Scientist: The target is a bacterial DUF1488 domain-containing protein, with the sequence: MNQGILFPELADWQAHEQRIHFPAQQMGALVDCYISRRRLEKMTGLSLAREEDILRAFESVRFDIEDIAEKLIEEQEFAEDGAIYL

The starting minibinder is: MTTLEKIKAALEKALKASDEELASLFVQLYFLMRRGYREAKERGSALGKAFFAAALTEMKKYVVTAEEYLPEVREFVREIAEAFGRYLAAIQ

A model of the two together, with the target as the first chain:
């Protein structure tokens, strides 16, 4: 059984939902992960409005975000739609 | 074994890996590097965080597709091994 969770480099900003989508892969299956702009502002202490700034802020703390997402996946904290919401 | 000792062992193994073995060893190395990042963060080590973050940033490009990019993965393993040696020297 594969034991690790992989986080490829892809990420995209979803302007309507005001969140960043980033994938994880668990045992070959894709897991959608989301972090809201508001959570990102709290983590970085920044006020974020433009997509460019939002993605830059995300990348600056991405490994910390991925650690949180990994813990949620390991604890099986999937939402009803199968995704992880931070 | 410490995370650093495990990383050293994994790098030595990956440097000599066959094409058949390389992708899975690269994925194992990825997980060890993530552990290294977490431990450096917990220690407050700016040098460790920077090393592991830089290595992980490059590895994420290939970690899902390593089987398709074996030559690039081999080159990364060599580069990581050299950088890791410098990192170990810097923290002694």
């Amino acid at each position: 059984m594969n034991q690790g969770i992989l986080f490829p480099e892809l990420a995209d900003w979803q302007a309507h939902e005001q969140r960043i989508h980033f994938p994880a892969q668990q045992m070959g299956a894709l897991v959608d992960c989301y972090i809201s702009r508001r959570r990102l502002e709290k983590m970085t202490g920044l006020s974020l409005a433009r997509e460019e700034d939002i993605l830059r802020a995300f990348e600056s703390v991405r490994f910390d975000i991925e650690d949180i997402a990994e813990k949620l996946i390991e604890e099986q904290e999937f939402a009803e739609d199968g995704a992880i919401y931070l | 074994m410490t995370t650093l000792e495990k990383i050293k062992a994994a790098l030595e193994k990956a440097l000599k890996a066959s094409d058949e073995e390389l992708a899975s060893l690269f994925v194992q190395l990825y997980f060890l590097m993530r552990r290294g990042y977490r431990e450096a963060k917990e220690r407050g080590s700016a040098l460790g965080k920077a090393f592991f973050a830089a290595a992980l940033t490059e590895m994420k490009k290939y970690v899902v597709t390593a089987e398709e990019y074996l030559p690039e993965v081999r080159e990364f393993v060599r580069e990581i091994a050299e950088a890791f040696g410098r990192y170990l020297a810097a923290i002694q």

Colleague: All structures and effects on binding here are a prediction model's presumably reasonable guesses, not measurements.

Scientist: The first candidate is K41R. The binder's K41, in helix 2, lies against the target's D64 and forms a salt bridge with it. What does arginine do?

Colleague: It is predicted to boost binding, so K41R is carried forward. R41 forms salt bridges with target D64 and D67, probably because its broad guanidinium group can span neighboring carboxylates. Binder V64 also gains contact with target L6.

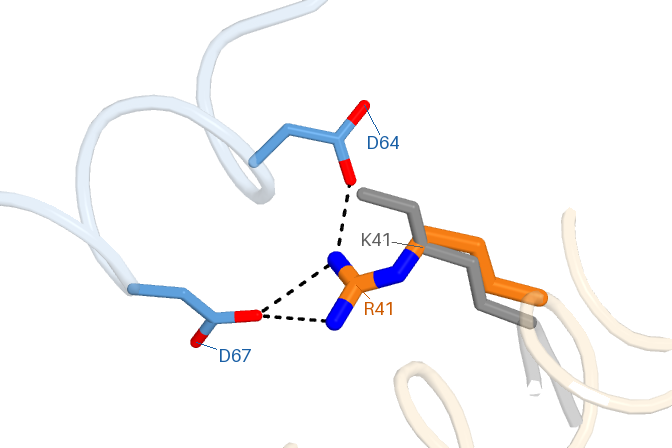
K41R, with the old side chain in gray, the new one in orange, and target D64 and D67 in blue. Only one of the repeated predictions is pictured each time, with dashes for its possible hydrogen bonds; a bond that most other predictions lack is treated as absent in the text.

Scientist: Binder Y30, also in helix 2, rests on target L6 and hydrogen-bonds to the backbone of target F7. What about Y30A?

Colleague: It comes out far behind the best design so far in the prediction, with no reliable placement on the target. Alanine has neither the ring nor the hydroxyl, so it likely gives up both packing and a hydrogen bond. Y30 stays.

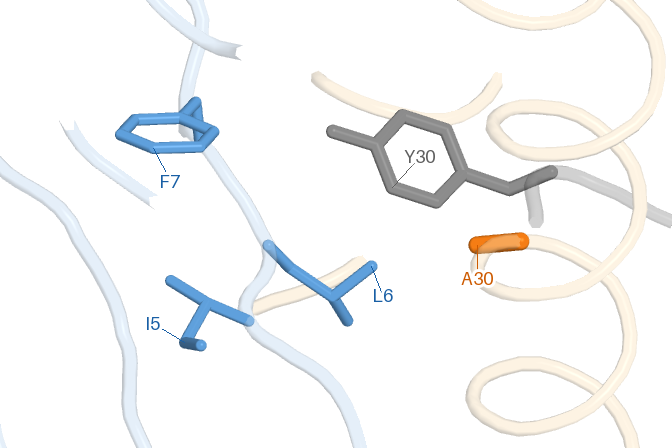
Y30A beside target I5, L6 and F7.

Scientist: In helix 2, binder F31 covers target G4, I5 and L6, while the binder's loop residue V64 meets target L6, P8 and Q25. How does F31L/V64T fare?

Colleague: It is a far better predicted binder, and both edits are kept. L31 touches only target G4, T64 retains valine's partners, and binder V27 and K61 now reach target L6 and E9, respectively. Leucine may let the helix settle more comfortably, and threonine may suit a partly polar site, but neither edit can be credited alone.

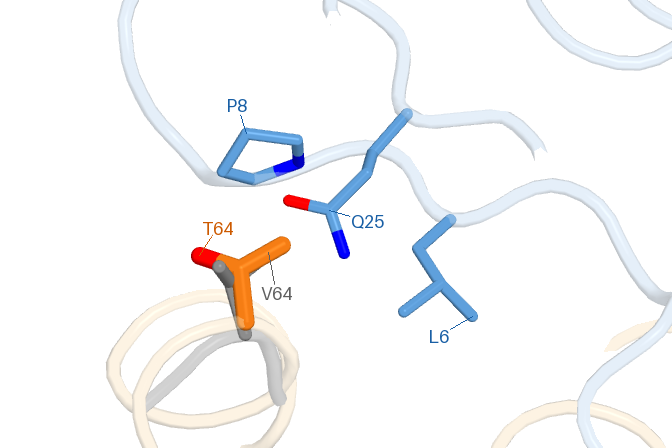
V64T with target L6, P8 and Q25.

Scientist: Binder A53, in helix 3, sits against target F63. What happens with A53H?

Colleague: It comes out behind in the prediction, so alanine stays. H53 still touches target F63 and adds a hydrogen bond to the backbone of target E59. Binder Y37 gains packing against target D64, but binder K60 and K61 lose theirs against target P8 and E9, respectively. The larger side chain may shift helix 3, costing contacts farther along.

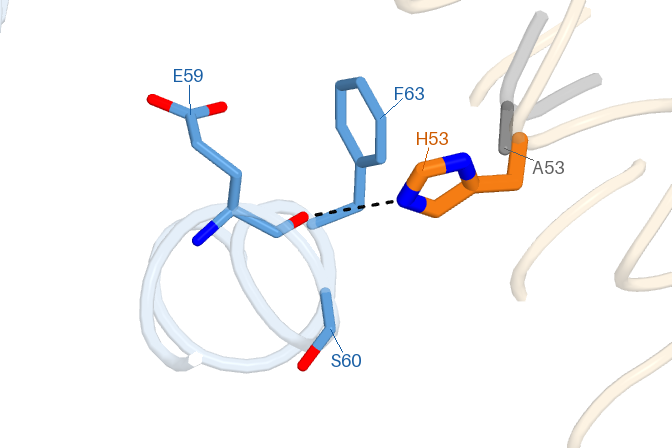
A53H near target E59, S60 and F63.

Scientist: Y30I/A53F changes both the tyrosine on target L6 and F7 and the alanine on target F63. How does that compare?

Colleague: The pair is predicted to diminish binding greatly and is set aside. F53 reaches target S60 and F63, but I30 has no lasting contact, and binder T64 lets go of target L6 and Q25. Given Y30A, losing tyrosine could be enough, though bulk at binder position 53 may contribute.

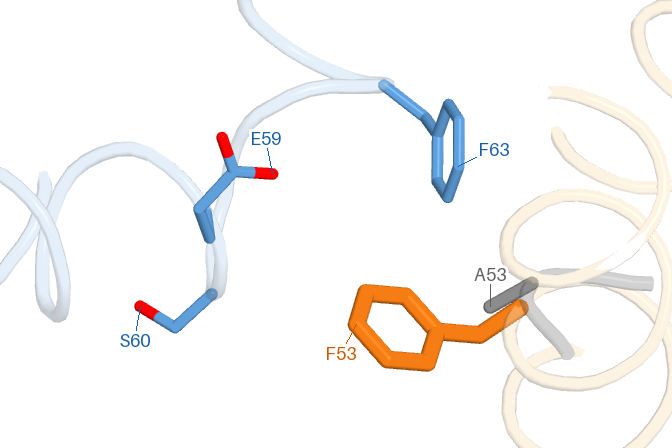
A53F with target E59, S60 and F63.

Scientist: On helix 2, binder R38 forms salt bridges with target D67 and E70, as R41 does with target D64 and D67. What does R38K/R41L give?

Colleague: A poorer predicted binder, so both arginines remain. K38 keeps its salt bridges, but L41 only grazes target D64. Binder R34 also loses its bridge to target D67, and binder Y37 its hydrogen bond to target D64. Removing a positive charge beside this acidic helix seems the likelier cause, although the edits are not separated.

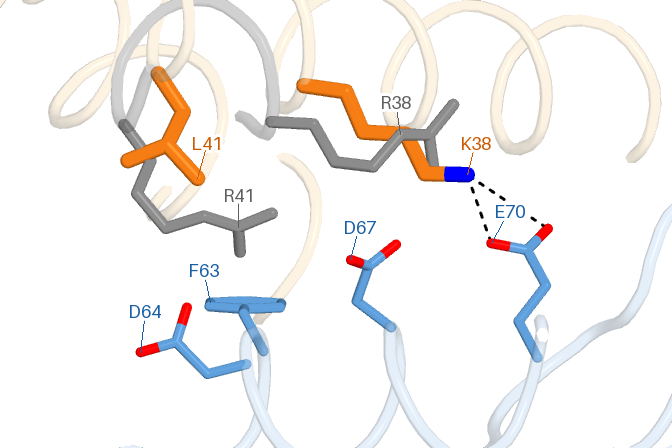
R38K/R41L facing target F63, D64, D67 and E70.

Scientist: R41E/K60L changes that same partner of target D64 and D67, along with helix 3's K60. This lysine hydrogen-bonds to the target backbone at F7 and P8, touches target P8, E9, R62 and F63, and pairs with target E66. What is the result?

Colleague: It falls far behind in the prediction, without a dependable binding arrangement, and neither edit is kept. E41 would probably repel the target's aspartates, and leucine cannot make lysine's polar side-chain contacts. Their shares of the loss are unclear.

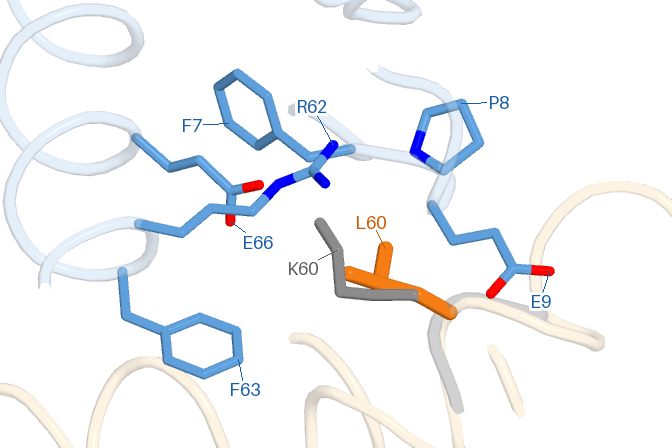
K60L laid onto the earlier design's pose, with target F7, P8, E9, R62, F63 and E66.

Scientist: Binder P71, in helix 4, has no consistent contact with the target. Does P71A matter?

Colleague: It comes out about level in the prediction, and the best design so far keeps proline. Alanine makes no lasting contact either, presumably because the position lies away from the interface.

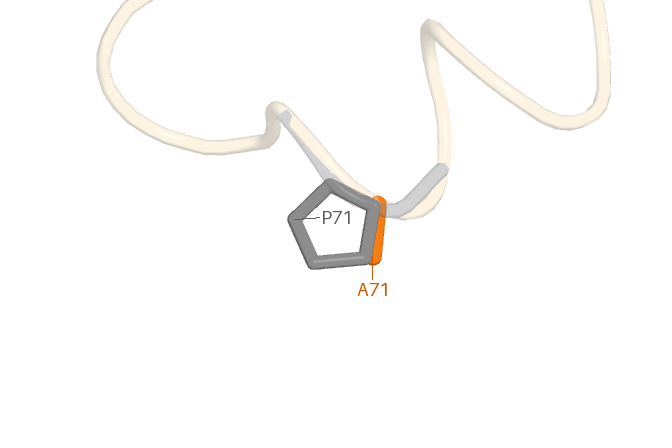
P71A, with no target residue close enough to be drawn.

Scientist: The binder's loop residue V63 leans on target L6. How about V63E?

Colleague: That is a much poorer predicted binder, with no convincing docked position. Glutamate likely pays a price for shedding water beside a hydrophobic leucine, so valine stays.

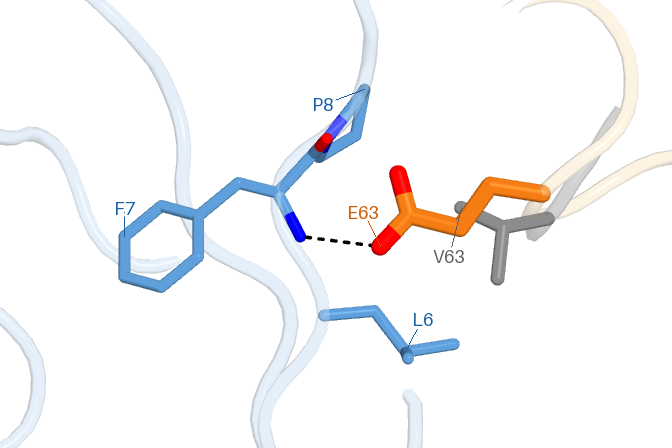
V63E next to target L6, F7 and P8.

Scientist: And L56R? Binder L56, in helix 3, lies against target F63.

Colleague: It is predicted to diminish binding sharply and is dropped. No trustworthy complex emerges. Arginine can stack on aromatic rings, but this site appears to prefer a shorter, nonpolar side chain, even with target acids nearby.

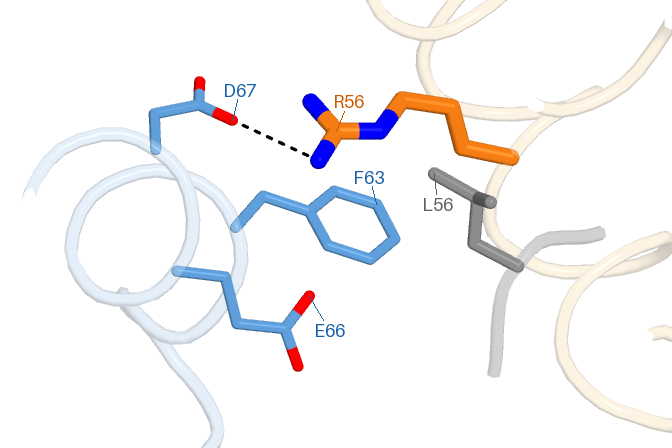
L56R with target F63, E66 and D67.

Scientist: Binder L31 touches target G4. Along helix 2, R34 hydrogen-bonds to the backbone of target I5, rests on target F7, and pairs with target D67 and E70. What does L31I/R34I do?

Colleague: It comes out far behind in the prediction, its placement uncertain, and is discarded. Isoleucine lacks the reach and charge with which R34 links the target's loop and helix. That is a plausible cause, though I31 may also fit poorly.

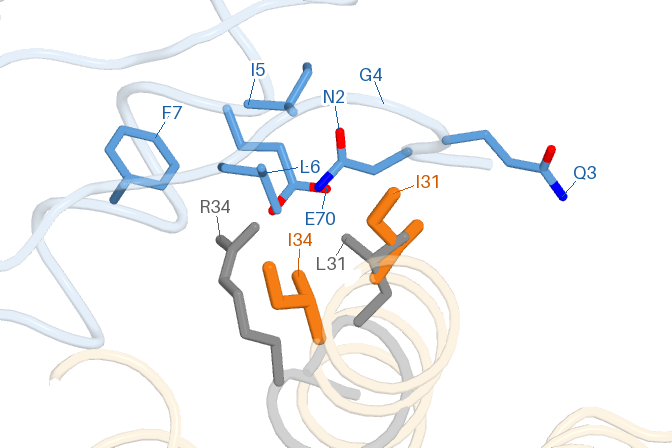
L31I/R34I with target residues including G4, I5, F7 and E70.

Scientist: Binder Y37, in helix 2, contacts target F63 and hydrogen-bonds to target D64, while its neighbor R38 pairs with target D67 and E70. Where does Y37L/R38H land?

Colleague: Far behind in the prediction, with no well-defined binding mode, so neither edit is retained. Leucine has no hydroxyl, and histidine is shorter than arginine and mostly neutral. Both could loosen the hold on the acidic helix.

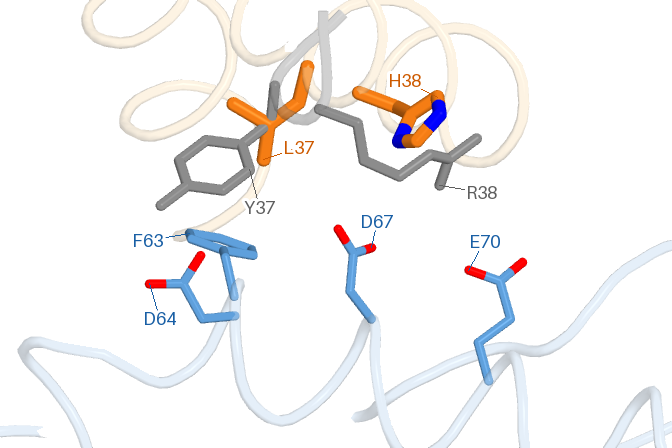
Y37L/R38H opposite target F63, D64, D67 and E70.

Scientist: L31T/T64W replaces the binder's leucine on target G4 and its threonine on target L6, P8 and Q25. How does it do?

Colleague: It is a far poorer predicted binder that cannot be placed reliably, so L31 and T64 remain. Tryptophan may crowd a site that accommodates valine or threonine, while T31 may pack less well and favor the helix less.

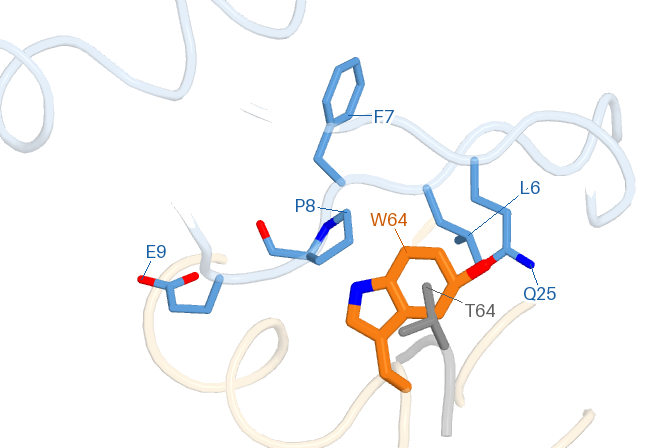
T64W among target L6, F7, P8, E9 and Q25.

Scientist: What about R34Y/A53E? Binder R34 links target I5 and F7 with D67 and E70, and binder A53 meets target F63.

Colleague: The combination is predicted to diminish binding substantially and is not kept. Both new residues touch target F63, and Y34 hydrogen-bonds to target E66, but arginine's salt bridges are gone, as is binder Y37's hydrogen bond to target D64. Removing a positive charge while adding a negative one probably suits this acidic surface badly.

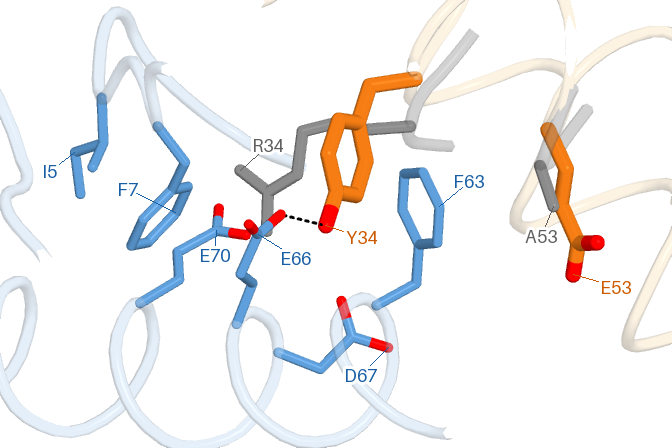
R34Y/A53E with target I5, F7, F63, E66, D67 and E70.

Scientist: In helix 2, binder S24 has no persistent target contact, and L31 meets target G4. What comes of S24A/L31M?

Colleague: It comes out behind in the prediction, leaving the best design so far unchanged. A24 makes no lasting contact and M31 still meets target G4, but binder V27 loses target L6. Methionine might disturb the local fit, though these contacts explain little and S24A cannot be excluded.

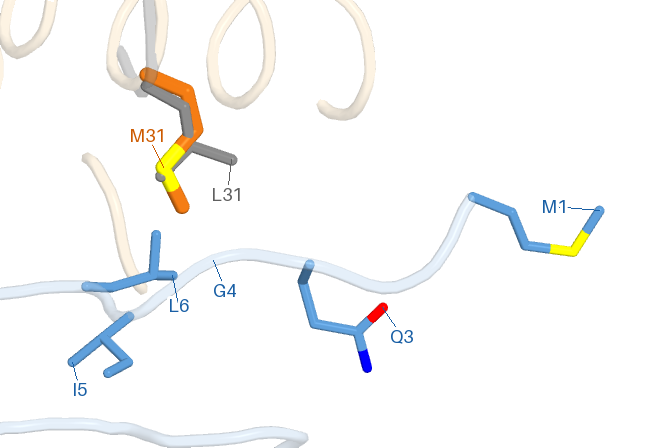
L31M near target M1, Q3, G4, I5 and L6.

Scientist: Binder Q28, in helix 2, has no regular target partner. Binder K60 engages the target's F7 to E9 loop, F63 and E66, close to the positive target R62. How does Q28E/K60S compare?

Colleague: It comes out ahead in the prediction, and both edits are carried forward. E28 just brushes target N2, while S60 sits against target E9 with a hydrogen bond between their backbones. Binder Y37 gains packing against target D64, and binder R38 loses its packing against target D67. Serine may relieve repulsion from target R62 and let the backbones meet, offsetting the lost salt bridge, but E28 could contribute too.

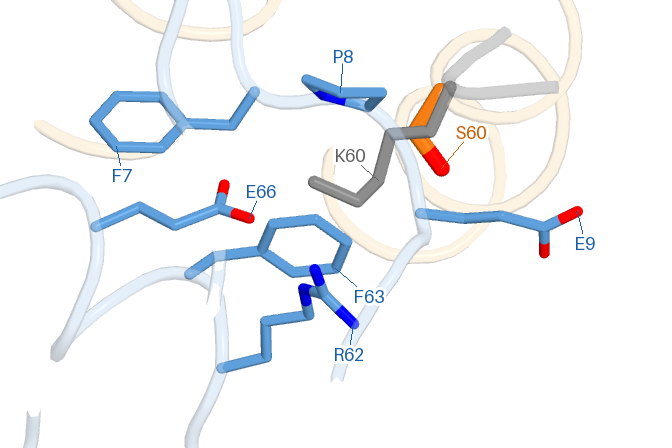
K60S with target F7, P8, E9, R62, F63 and E66.

Scientist: Binder R41 still bridges target D64 and D67. What is the effect of R41Y?

Colleague: It is predicted to diminish binding greatly, leaving no credible docking arrangement, so arginine stays. As a lone edit, it supports the inference that this position needs a positive charge facing the aspartates.

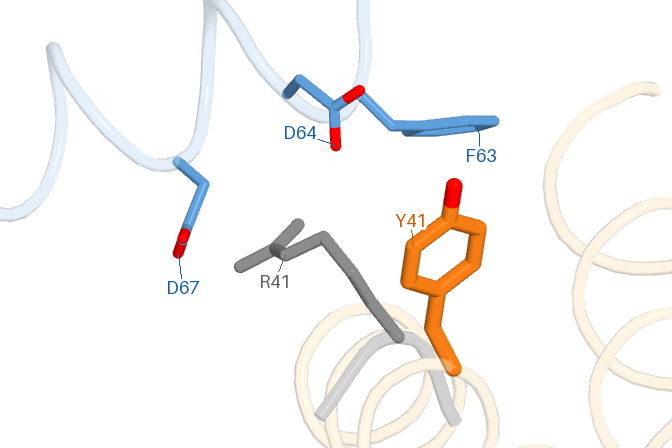
R41Y beside target F63, D64 and D67.

Scientist: Binder L31 now touches target G4 and L6. What if it changes along with that bridging arginine, in L31R/R41H?

Colleague: The candidate is a much poorer predicted binder, with an unresolved position on the target, and is set aside. R31 would bring charge to a largely nonpolar contact, and H41 probably cannot replace the salt bridges. Either could be responsible.

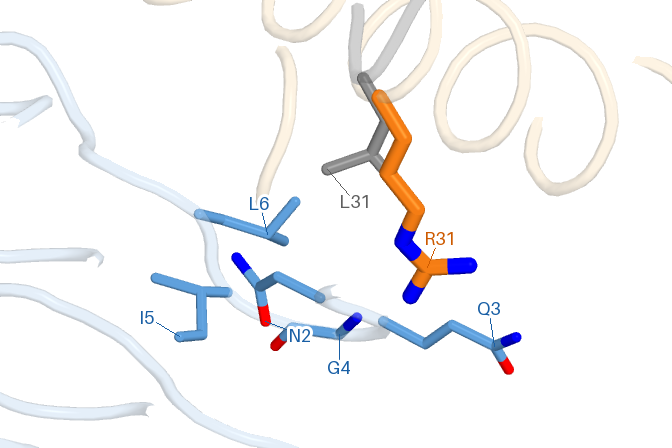
L31R along target N2, Q3, G4, I5 and L6.

Scientist: Binder A53 and L56 both contact target F63. How does A53F/L56F turn out?

Colleague: It comes out far behind in the prediction. F56 still meets target F63, but F53 finds no stable contact, and binder Y37 loses both its packing and its hydrogen bond with target D64. The added rings may crowd the site and displace the neighboring helix.

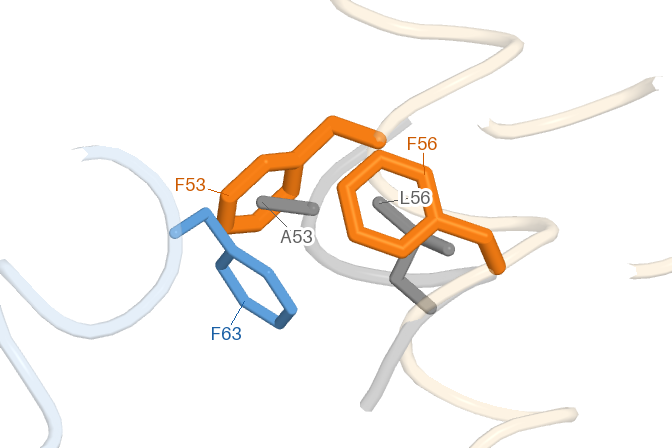
A53F/L56F with target F63.

Scientist: Which design is best overall?

Colleague: The one carrying Q28E/F31L/K41R/K60S/V64T. It is a far better predicted binder than the start, with a confidently modelled interface. Its sequence is: MTTLEKIKAALEKALKASDEELASLFVELYLLMRRGYREARERGSALGKAFFAAALTEMSKYVTTAEEYLPEVREFVREIAEAFGRYLAAIQ

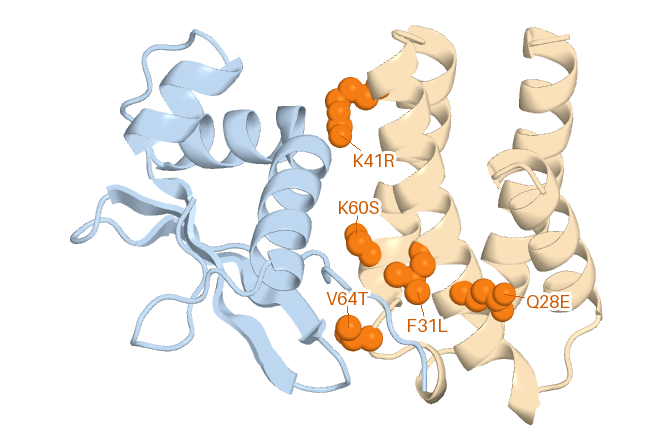
The whole final complex, with the target in pale blue, the binder in pale orange, and side chains that differ from the start as orange spheres.

Scientist: So what does this target want from a binder?

Colleague: The predictions favor long, positive side chains facing the target's acidic D64, E66, D67 and E70, supplied by binder R34, R38 and R41. The evidence is clearest at binder position 41, where arginine outranks both lysine and tyrosine.

Along the target's G4 to E9 loop, they favor binder Y30 for packing and a backbone hydrogen bond, with modest hydrophobic side chains at V27, L31 and V63. The binder's small, polar S60 and T64 also fit here, and K61 rests against target E9, although L31, S60 and T64 each arrive as part of a pair. Around target F63, the preference is for the binder's small A53, aliphatic L56 and aromatic Y37, which also hydrogen-bonds to target D64.

The predictions argue against removing the binder's Y30, neutralizing or reversing its interface arginines, putting charge at its positions 56 and 63, and adding bulk at 53 or, less certainly, 64.